# Designing a nanobody against a Bradyrhizobium phage tail assembly protein

The nanobody covers a surface of this phage tail assembly protein made of a pair of strands, a helix with the loop that follows it, and the nearby N-terminus. The surface mixes exposed backbone, hydrophobic side chains and charged groups.

Target sequence: MSDTKFKLSKALQTHSGEVSELTLKEPTARLFVAHGEPFKIRVITNADESQNVEYDFDNAKMVKFLAGMVEPKVDDLIIGGLRASDYLSLRMRAAEVIIGITGTDPTQPSAA

Starting nanobody: EVQLVESGGGLVQAGGSLRLSCVASGINISGLVLAWYRQPPGNERDWVATIGIEIEKYADSVKGRFTVSRDNAKNTLYLQMNSLEPEDTATYYCWDRINGIWGQGTLVTVSS

This is the structural model for those sequences.
């Protein structure tokens, strides 16, 4: 099924009606130029030398990115009205879209 | 010392099924973006599927036939391959997109 679609647990009310599902689209560079980086990835080394990955989100910037990435279009004020659980899932999906999980087939996957 | 090790490759007849595994060590996969690539004999490495925390995506050539999954408790990525075709013959690699680390590959041969 489309892995860019996200069903909301509580619908958003917009001037165009009720929205219960959002589709995430890849951003262009313009969102970064306008808002900066919405998250950072850190690799954390544990005491046993194993590693974990941690995501540090800037939520204010992420809301701007989401408003520029979703269809149907909803502005950042309406995005800010999401239930917290929906927002937390949606920001992680957006991060994964930004990382390039969604269909960019790297022509050089083993580049050193 | 992050390592990825693939297994489960082998010879299978057309129409058959096979499940590949990729076991990670030195890193917890729960935060990673992981992918399967394949390299047919004499050809370039092609993207197959990607899985993150929230999203999965598939190349058009494998949609409906292949399923990527993960078991965080076993620190293992899987690729379930159904309805195999001779064109699926390749060495299959797992890849950690966050850290840029490849496994060594497992050979799948599909005979007609």
């Amino acid at each position: 099924m489309s892995d860019t679609k996200f069903k909301l647990s509580k619908a958003l009310q917009t001037h165009s009606g009720e929205v219960s599902e959002l589709t995430l689209k890849e951003p262009t560079a313009r969102l970064f130029v306008a808002h900066g980086e919405p998250f950072k990835i850190r690799v954390i080394t544990n005491a046993d030398e194993s590693q974990n990955v941690e995501y540090d989100f800037d939520n204010a910037k992420m809301v701007k990115f989401l408003a520029g990435m979703v269809e149907p279009k909803v502005d950042d004020l309406i995005i800010g009205g999401l239930r917290a659980s929906d927002y937390l899932s949606l920001r992680m999906r957006a991060a994964e879209v930004i990382i390039g999980i969604t269909g960019t087939d790297p022509t050089q996957p083993s580049a050193a | 010392e992050v390592q990825l090790v693939e297994s489960g490759g082998g010879l299978v007849q057309a129409g058959g099924s096979l499940r590949l595994s990729c076991v990670a060590s030195g890193i917890n996969i729960s935060g990673l973006v992981l992918a399967w690539y394949r390299q047919p004999p004499g050809n370039e490495r092609d993207w197959v599927a990607t899985i993150g925390i929230e999203i999965e995506k598939y190349a058009d050539s494998v949609k409906g036939r292949f399923t990527v999954s993960r078991d965080n408790a076993k620190n293992t990525l899987y690729l379930q391959m159904n309805s195999l075709e001779p064109e699926d013959t390749a060495t299959y690699y797992c890849w950690d997109r966050i850290n840029g680390i490849w496994g060594q590959g497992t050979l799948v041969t599909v005979s007609s």

Residues are numbered sequentially along each chain, not by an antibody scheme. All structures and binding effects here are computed predictions, not experimental findings. Each variant mutates the reference, the best nanobody so far, which is initially the starting design.

## 1. Glu54→Leu

In the binder's CDR2, Glu54 lies against Ser89, Met92 and Arg93 of the target helix. It forms a salt bridge with Arg93, and its backbone hydrogen-bonds to target Glu96.

The variant ranks far lower and is discarded. No reliable bound structure emerges, but leucine cannot pair with arginine, so losing the salt bridge is a likely cause.

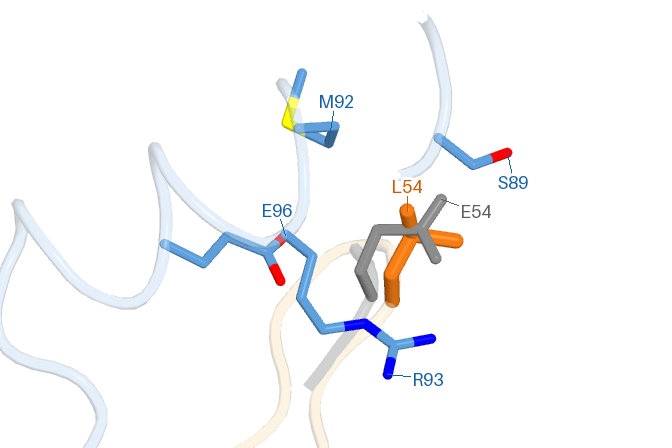
Glu54→Leu near target Ser89, Met92, Arg93 and Glu96, with the old side chain gray, the new one orange and target residues blue. In every panel, a dashed line is a polar contact in that particular model; only those that persist from model to model count as bonds in the text.

## 2. Gly26→His + Ile27→Thr + Thr50→Leu

In CDR1, Gly26 shares a backbone hydrogen bond with target Gln51, and Ile27 rests against the same residue. Thr50, in CDR2, contacts target Ile101.

This combination is predicted to bind worse and is dropped. His26 and Thr27 both hydrogen-bond to Gln51's backbone, but Leu50 only grazes target Gly100. The nanobody shifts, and its Val33 and Ile55 also leave Ile101. Lost hydrophobic packing may matter, though no single mutation can be blamed.

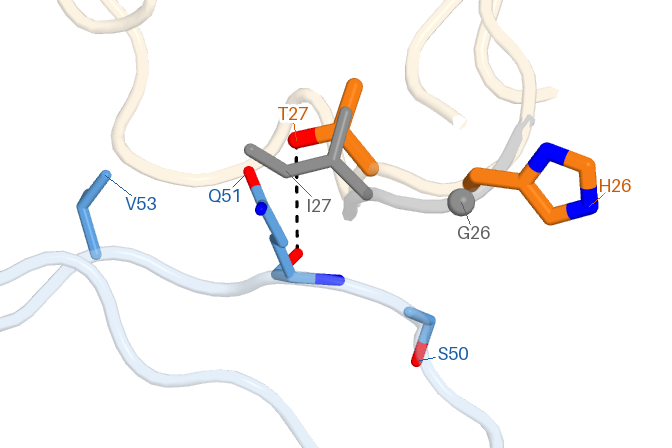
Gly26→His and Ile27→Thr beside target Ser50, Gln51 and Val53.

## 3. Lys57→Tyr

Lys57, in CDR2, touches target Thr102 and forms a salt bridge with target Asp3.

With tyrosine the design ranks lower, so lysine stays. The ring contacts target Met1 instead, and both the Asp3 salt bridge and the one from binder Glu54 to target Arg93 disappear. The new packing probably cannot replace these charge pairs.

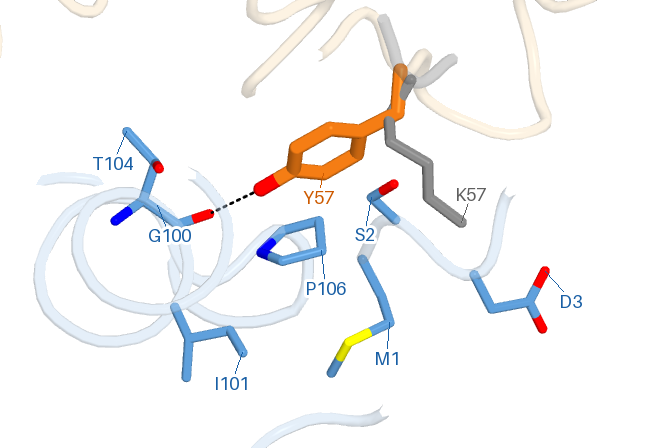
Lys57→Tyr with target residues including Met1, Asp3 and Ile101.

## 4. Gly31→Asn + Ile55→Met + Glu56→Trp

The backbone of Gly31, in CDR1, hydrogen-bonds to target Tyr55. In CDR2, Ile55 contacts target Arg93 and Ile101 and bonds through its backbone to Glu96, while Glu56 brushes target Asp3.

The variant is predicted to bind better and becomes the reference. Asn31 lies against target Val53 and hydrogen-bonds to its backbone. Met55 keeps isoleucine's contacts and also reaches target Val97, while Trp56 has no consistent partner. The new bond, fuller packing and removal of a negative charge near Asp3 could each contribute.

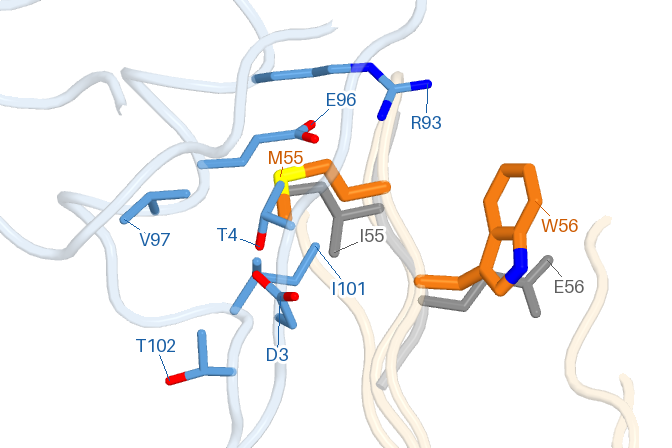
Ile55→Met and Glu56→Trp with target residues including Asp3, Arg93, Val97 and Ile101.

## 5. Ile27→Leu

Ile27 rests against Gln51 on the target strand.

Leucine ranks about the same, and the reference keeps isoleucine. The Gln51 contact persists, although binder Trp102 loses touch with target Gln108. This position seems indifferent to where the side chain branches.

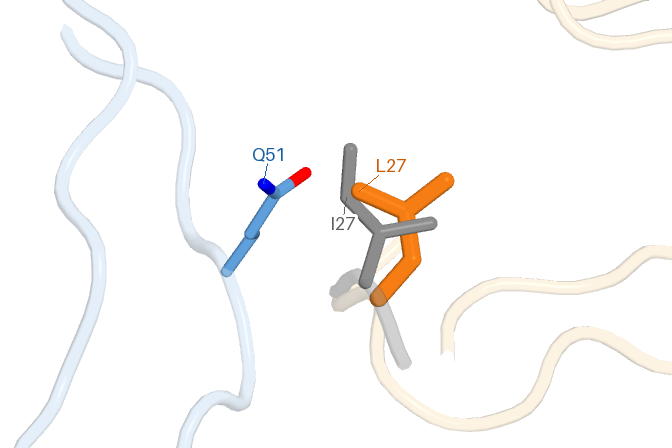
Ile27→Leu beside target Gln51.

## 6. Thr50→Val

Thr50 sits against Ile101 in the loop after the target helix.

Predicted binding is essentially unchanged, so threonine remains. Valine has nearly the same shape and keeps the Ile101 contact, suggesting that the hydroxyl is dispensable. Elsewhere, binder Trp56 gains hydrogen bonds to target Ser2, and binder Trp102 leaves target Gln108.

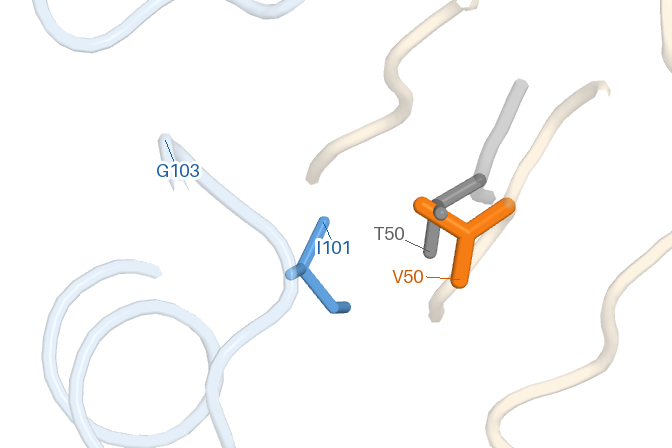
Thr50→Val near target Ile101 and Gly103.

## 7. Asn31→Asp

Asn31 touches target Val53 and hydrogen-bonds to its backbone.

The variant is predicted to bind far worse and is rejected, with no dependable pose to inspect. Aspartate cannot donate a side-chain hydrogen bond, but neither could the original glycine. The added charge is therefore the likelier problem, close to backbone carbonyls and target Glu54.

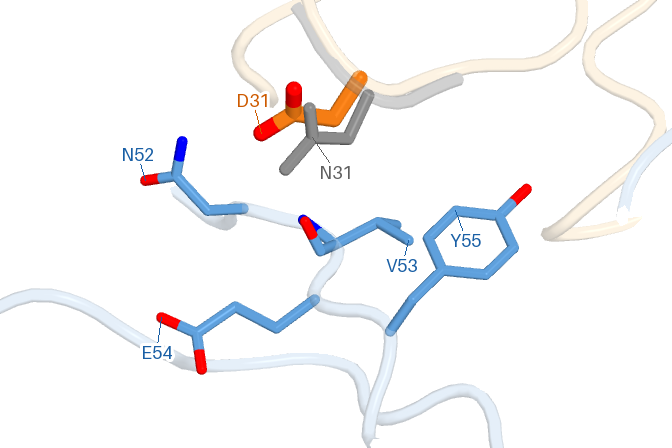
Asn31→Asp by target Asn52, Val53, Glu54 and Tyr55.

## 8. Ile53→Phe

The binder's Ile53, in CDR2, contacts target Tyr55 and Met92, and its backbone hydrogen-bonds to Glu96.

Phenylalanine ranks lower and is not kept. It preserves these contacts and adds packing against Glu96, but neighboring binder Glu54 loses its packing with target Ser89, Met92 and Arg93. The bulky ring probably pushes that part of the loop away from the helix.

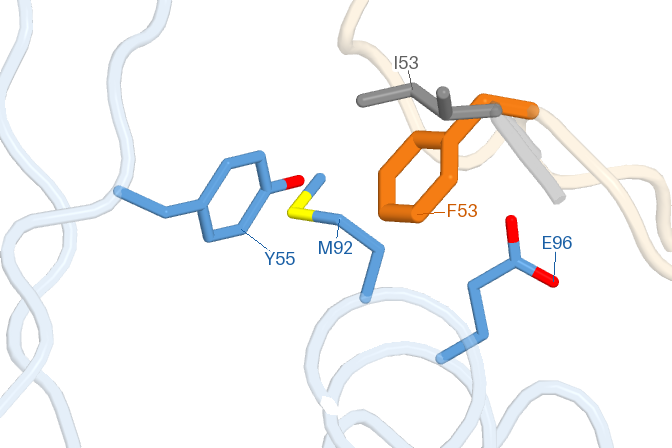
Ile53→Phe among target Tyr55, Met92 and Glu96.

## 9. Ile53→Pro

The same isoleucine, lying between target Tyr55 and Met92 and bonded to Glu96, is now replaced by proline.

This variant ranks higher and takes over as the reference. Proline has no backbone NH and gives up the hydrogen bond, yet it nestles against Met92 and Glu96. Binder Asn31 gains packing and a hydrogen bond with target Tyr55, and binder Met55 gains contact with Glu96. Phenylalanine brought those gains too, so proline's advantage may lie in stiffening the loop without displacing binder Glu54.

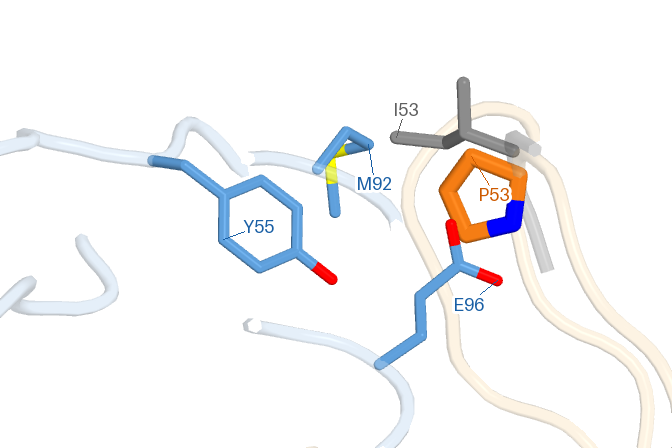
Ile53→Pro among target Tyr55, Met92 and Glu96.

## 10. Tyr58→Asp

Tyr58, at the end of CDR2, leans on target Met1.

Aspartate is predicted to bind better, making this the new reference. It has only a glancing contact with Met1, and no new interaction appears, so the contacts do not explain the gain.

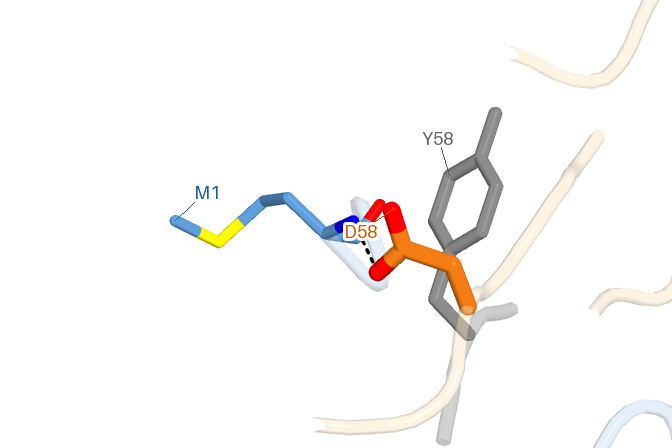
Tyr58→Asp beside target Met1.

## 11. Pro53→Lys + Glu54→Gln + Asp58→Ser

Pro53 contacts target Met92 and Glu96. Glu54 lies along the helix, hydrogen-bonding to target Ser89 and pairing with Arg93, while Asp58 skims target Met1.

Together these mutations rank far lower, and none is retained. Lys53 touches Met92 and restores the backbone bond to Glu96, Ser58 has no stable partner, and Gln54 loses both Ser89 and the salt bridge. As with leucine at position 54, the missing charge is a plausible cause, though the other mutations may share responsibility.

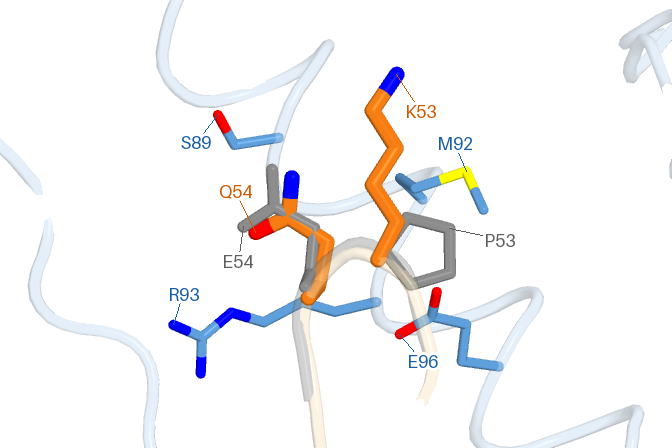
Glu54→Gln and Pro53→Lys against target Ser89, Met92, Arg93 and Glu96.

## 12. Gly52→Tyr

Gly52, in CDR2, makes only faint contact with target Glu96 and Ile101.

Tyrosine is predicted to bind far worse, so glycine stays. No credible complex is obtained, perhaps because the loop runs too close to the target to admit a ring.

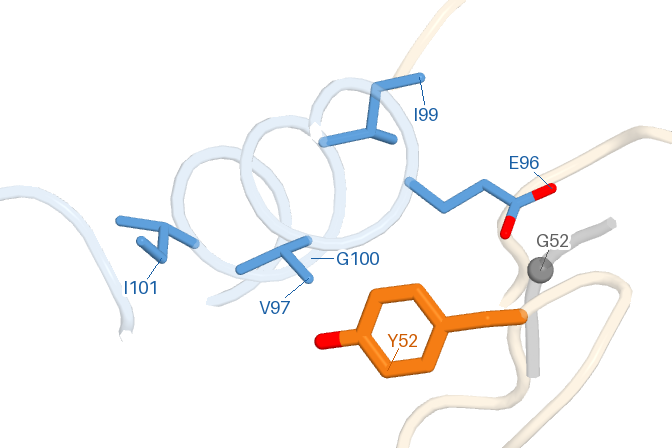
Gly52→Tyr with target residues including Glu96, Ile99 and Ile101.

## 13. Gly52→Asp

A smaller, charged side chain now replaces the glycine beside target Glu96 and Ile101.

It too ranks far lower and is discarded, again without a trustworthy pose. Repulsion from Glu96 could add to any crowding.

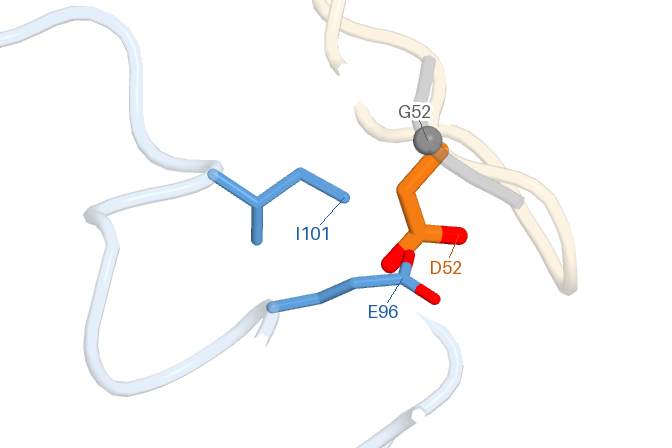
Gly52→Asp, laid onto the earlier design's pose, near target Glu96 and Ile101.

## 14. Gly52→Leu

Leucine places an aliphatic side chain where glycine just reaches target Glu96 and Ile101.

The variant is predicted to bind far worse, its placement is uncertain, and the reference stands. Aromatic, acidic and aliphatic replacements all fare alike, suggesting either a lack of room or a backbone conformation that needs glycine.

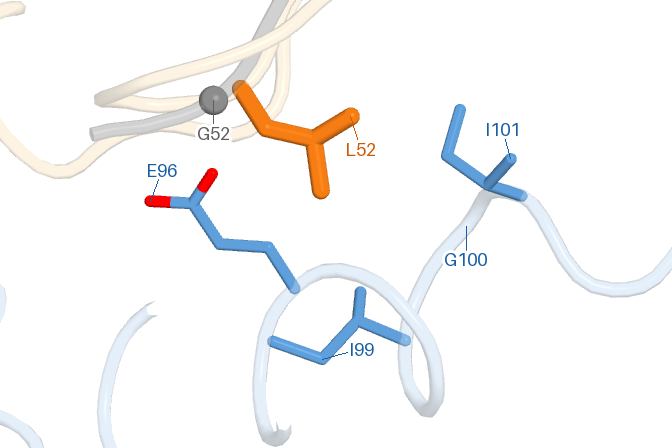
Gly52→Leu near target Glu96, Ile99, Gly100 and Ile101.

## 15. Trp56→Gly

In the current reference, Trp56 rests against target Met1.

Glycine ranks lower, and tryptophan is kept. Gly56 loses Met1 and merely brushes target Asp3. The ring may supply useful packing, or glycine may make the loop too flexible.

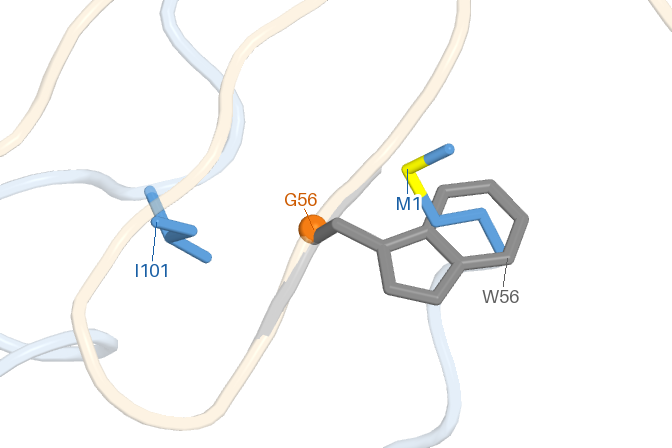
Trp56→Gly near target Met1 and Ile101.

## 16. Thr50→Trp

Thr50 still contacts target Ile101.

With tryptophan the nanobody is predicted to bind worse, so the mutation is dropped. The ring meets target Glu96 instead of Ile101, and binder Lys57 leaves target Thr102, despite some new contacts elsewhere. Valine was tolerated, while both variants with larger residues lose this Ile101 contact, so the space probably suits a compact side chain.

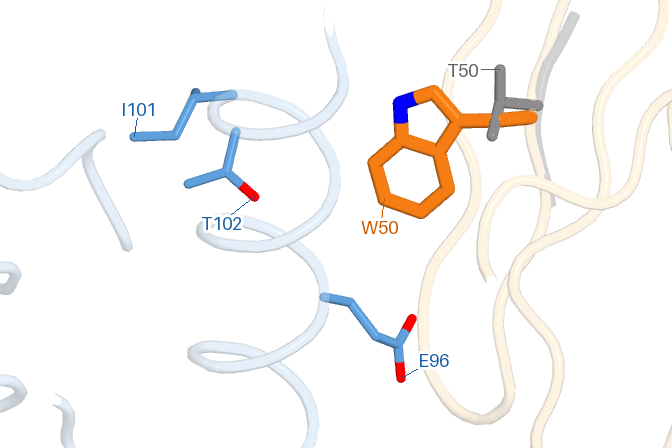
Thr50→Trp near target Glu96, Ile101 and Thr102.

## What the target wants from a binder

The best design is variant 10, which carries Gly31→Asn + Ile53→Pro + Ile55→Met + Glu56→Trp + Tyr58→Asp. It is predicted to bind far better than the starting nanobody, with a confidently modelled interface.

Its sequence: EVQLVESGGGLVQAGGSLRLSCVASGINISNLVLAWYRQPPGNERDWVATIGPEMWKDADSVKGRFTVSRDNAKNTLYLQMNSLEPEDTATYYCWDRINGIWGQGTLVTVSS

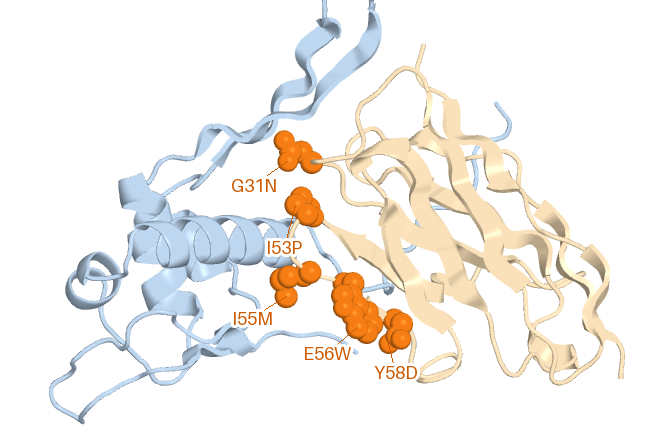
The final complex, with the target pale blue, the binder pale orange and the side chains that differ from the start as orange spheres.

Along the target strand, the predictions favor backbone hydrogen bonds from binder Gly26 and Asn28 to Gln51, isoleucine or leucine at 27, and a neutral residue such as asparagine at 31, facing target Val53 and Tyr55. Binder Val33, Arg97 and Ile98 gather around target Ile99, though their roles remain untested.

Against the target helix and following loop, they favor a compact threonine or valine at binder position 50, glycine at 52, proline at 53, and glutamate at 54 to pair with target Arg93. Met55 adds packing, but its benefit is not isolated. Near the target's N-terminus, the preferred binder residues are Trp56, Lys57 and Asp58, although the lysine's original salt bridge is absent from the final model.

The predictions argue against a negative charge at binder position 31, bulk at 50 or 53, any side chain at 52, and loss of the charge at 54 or 57.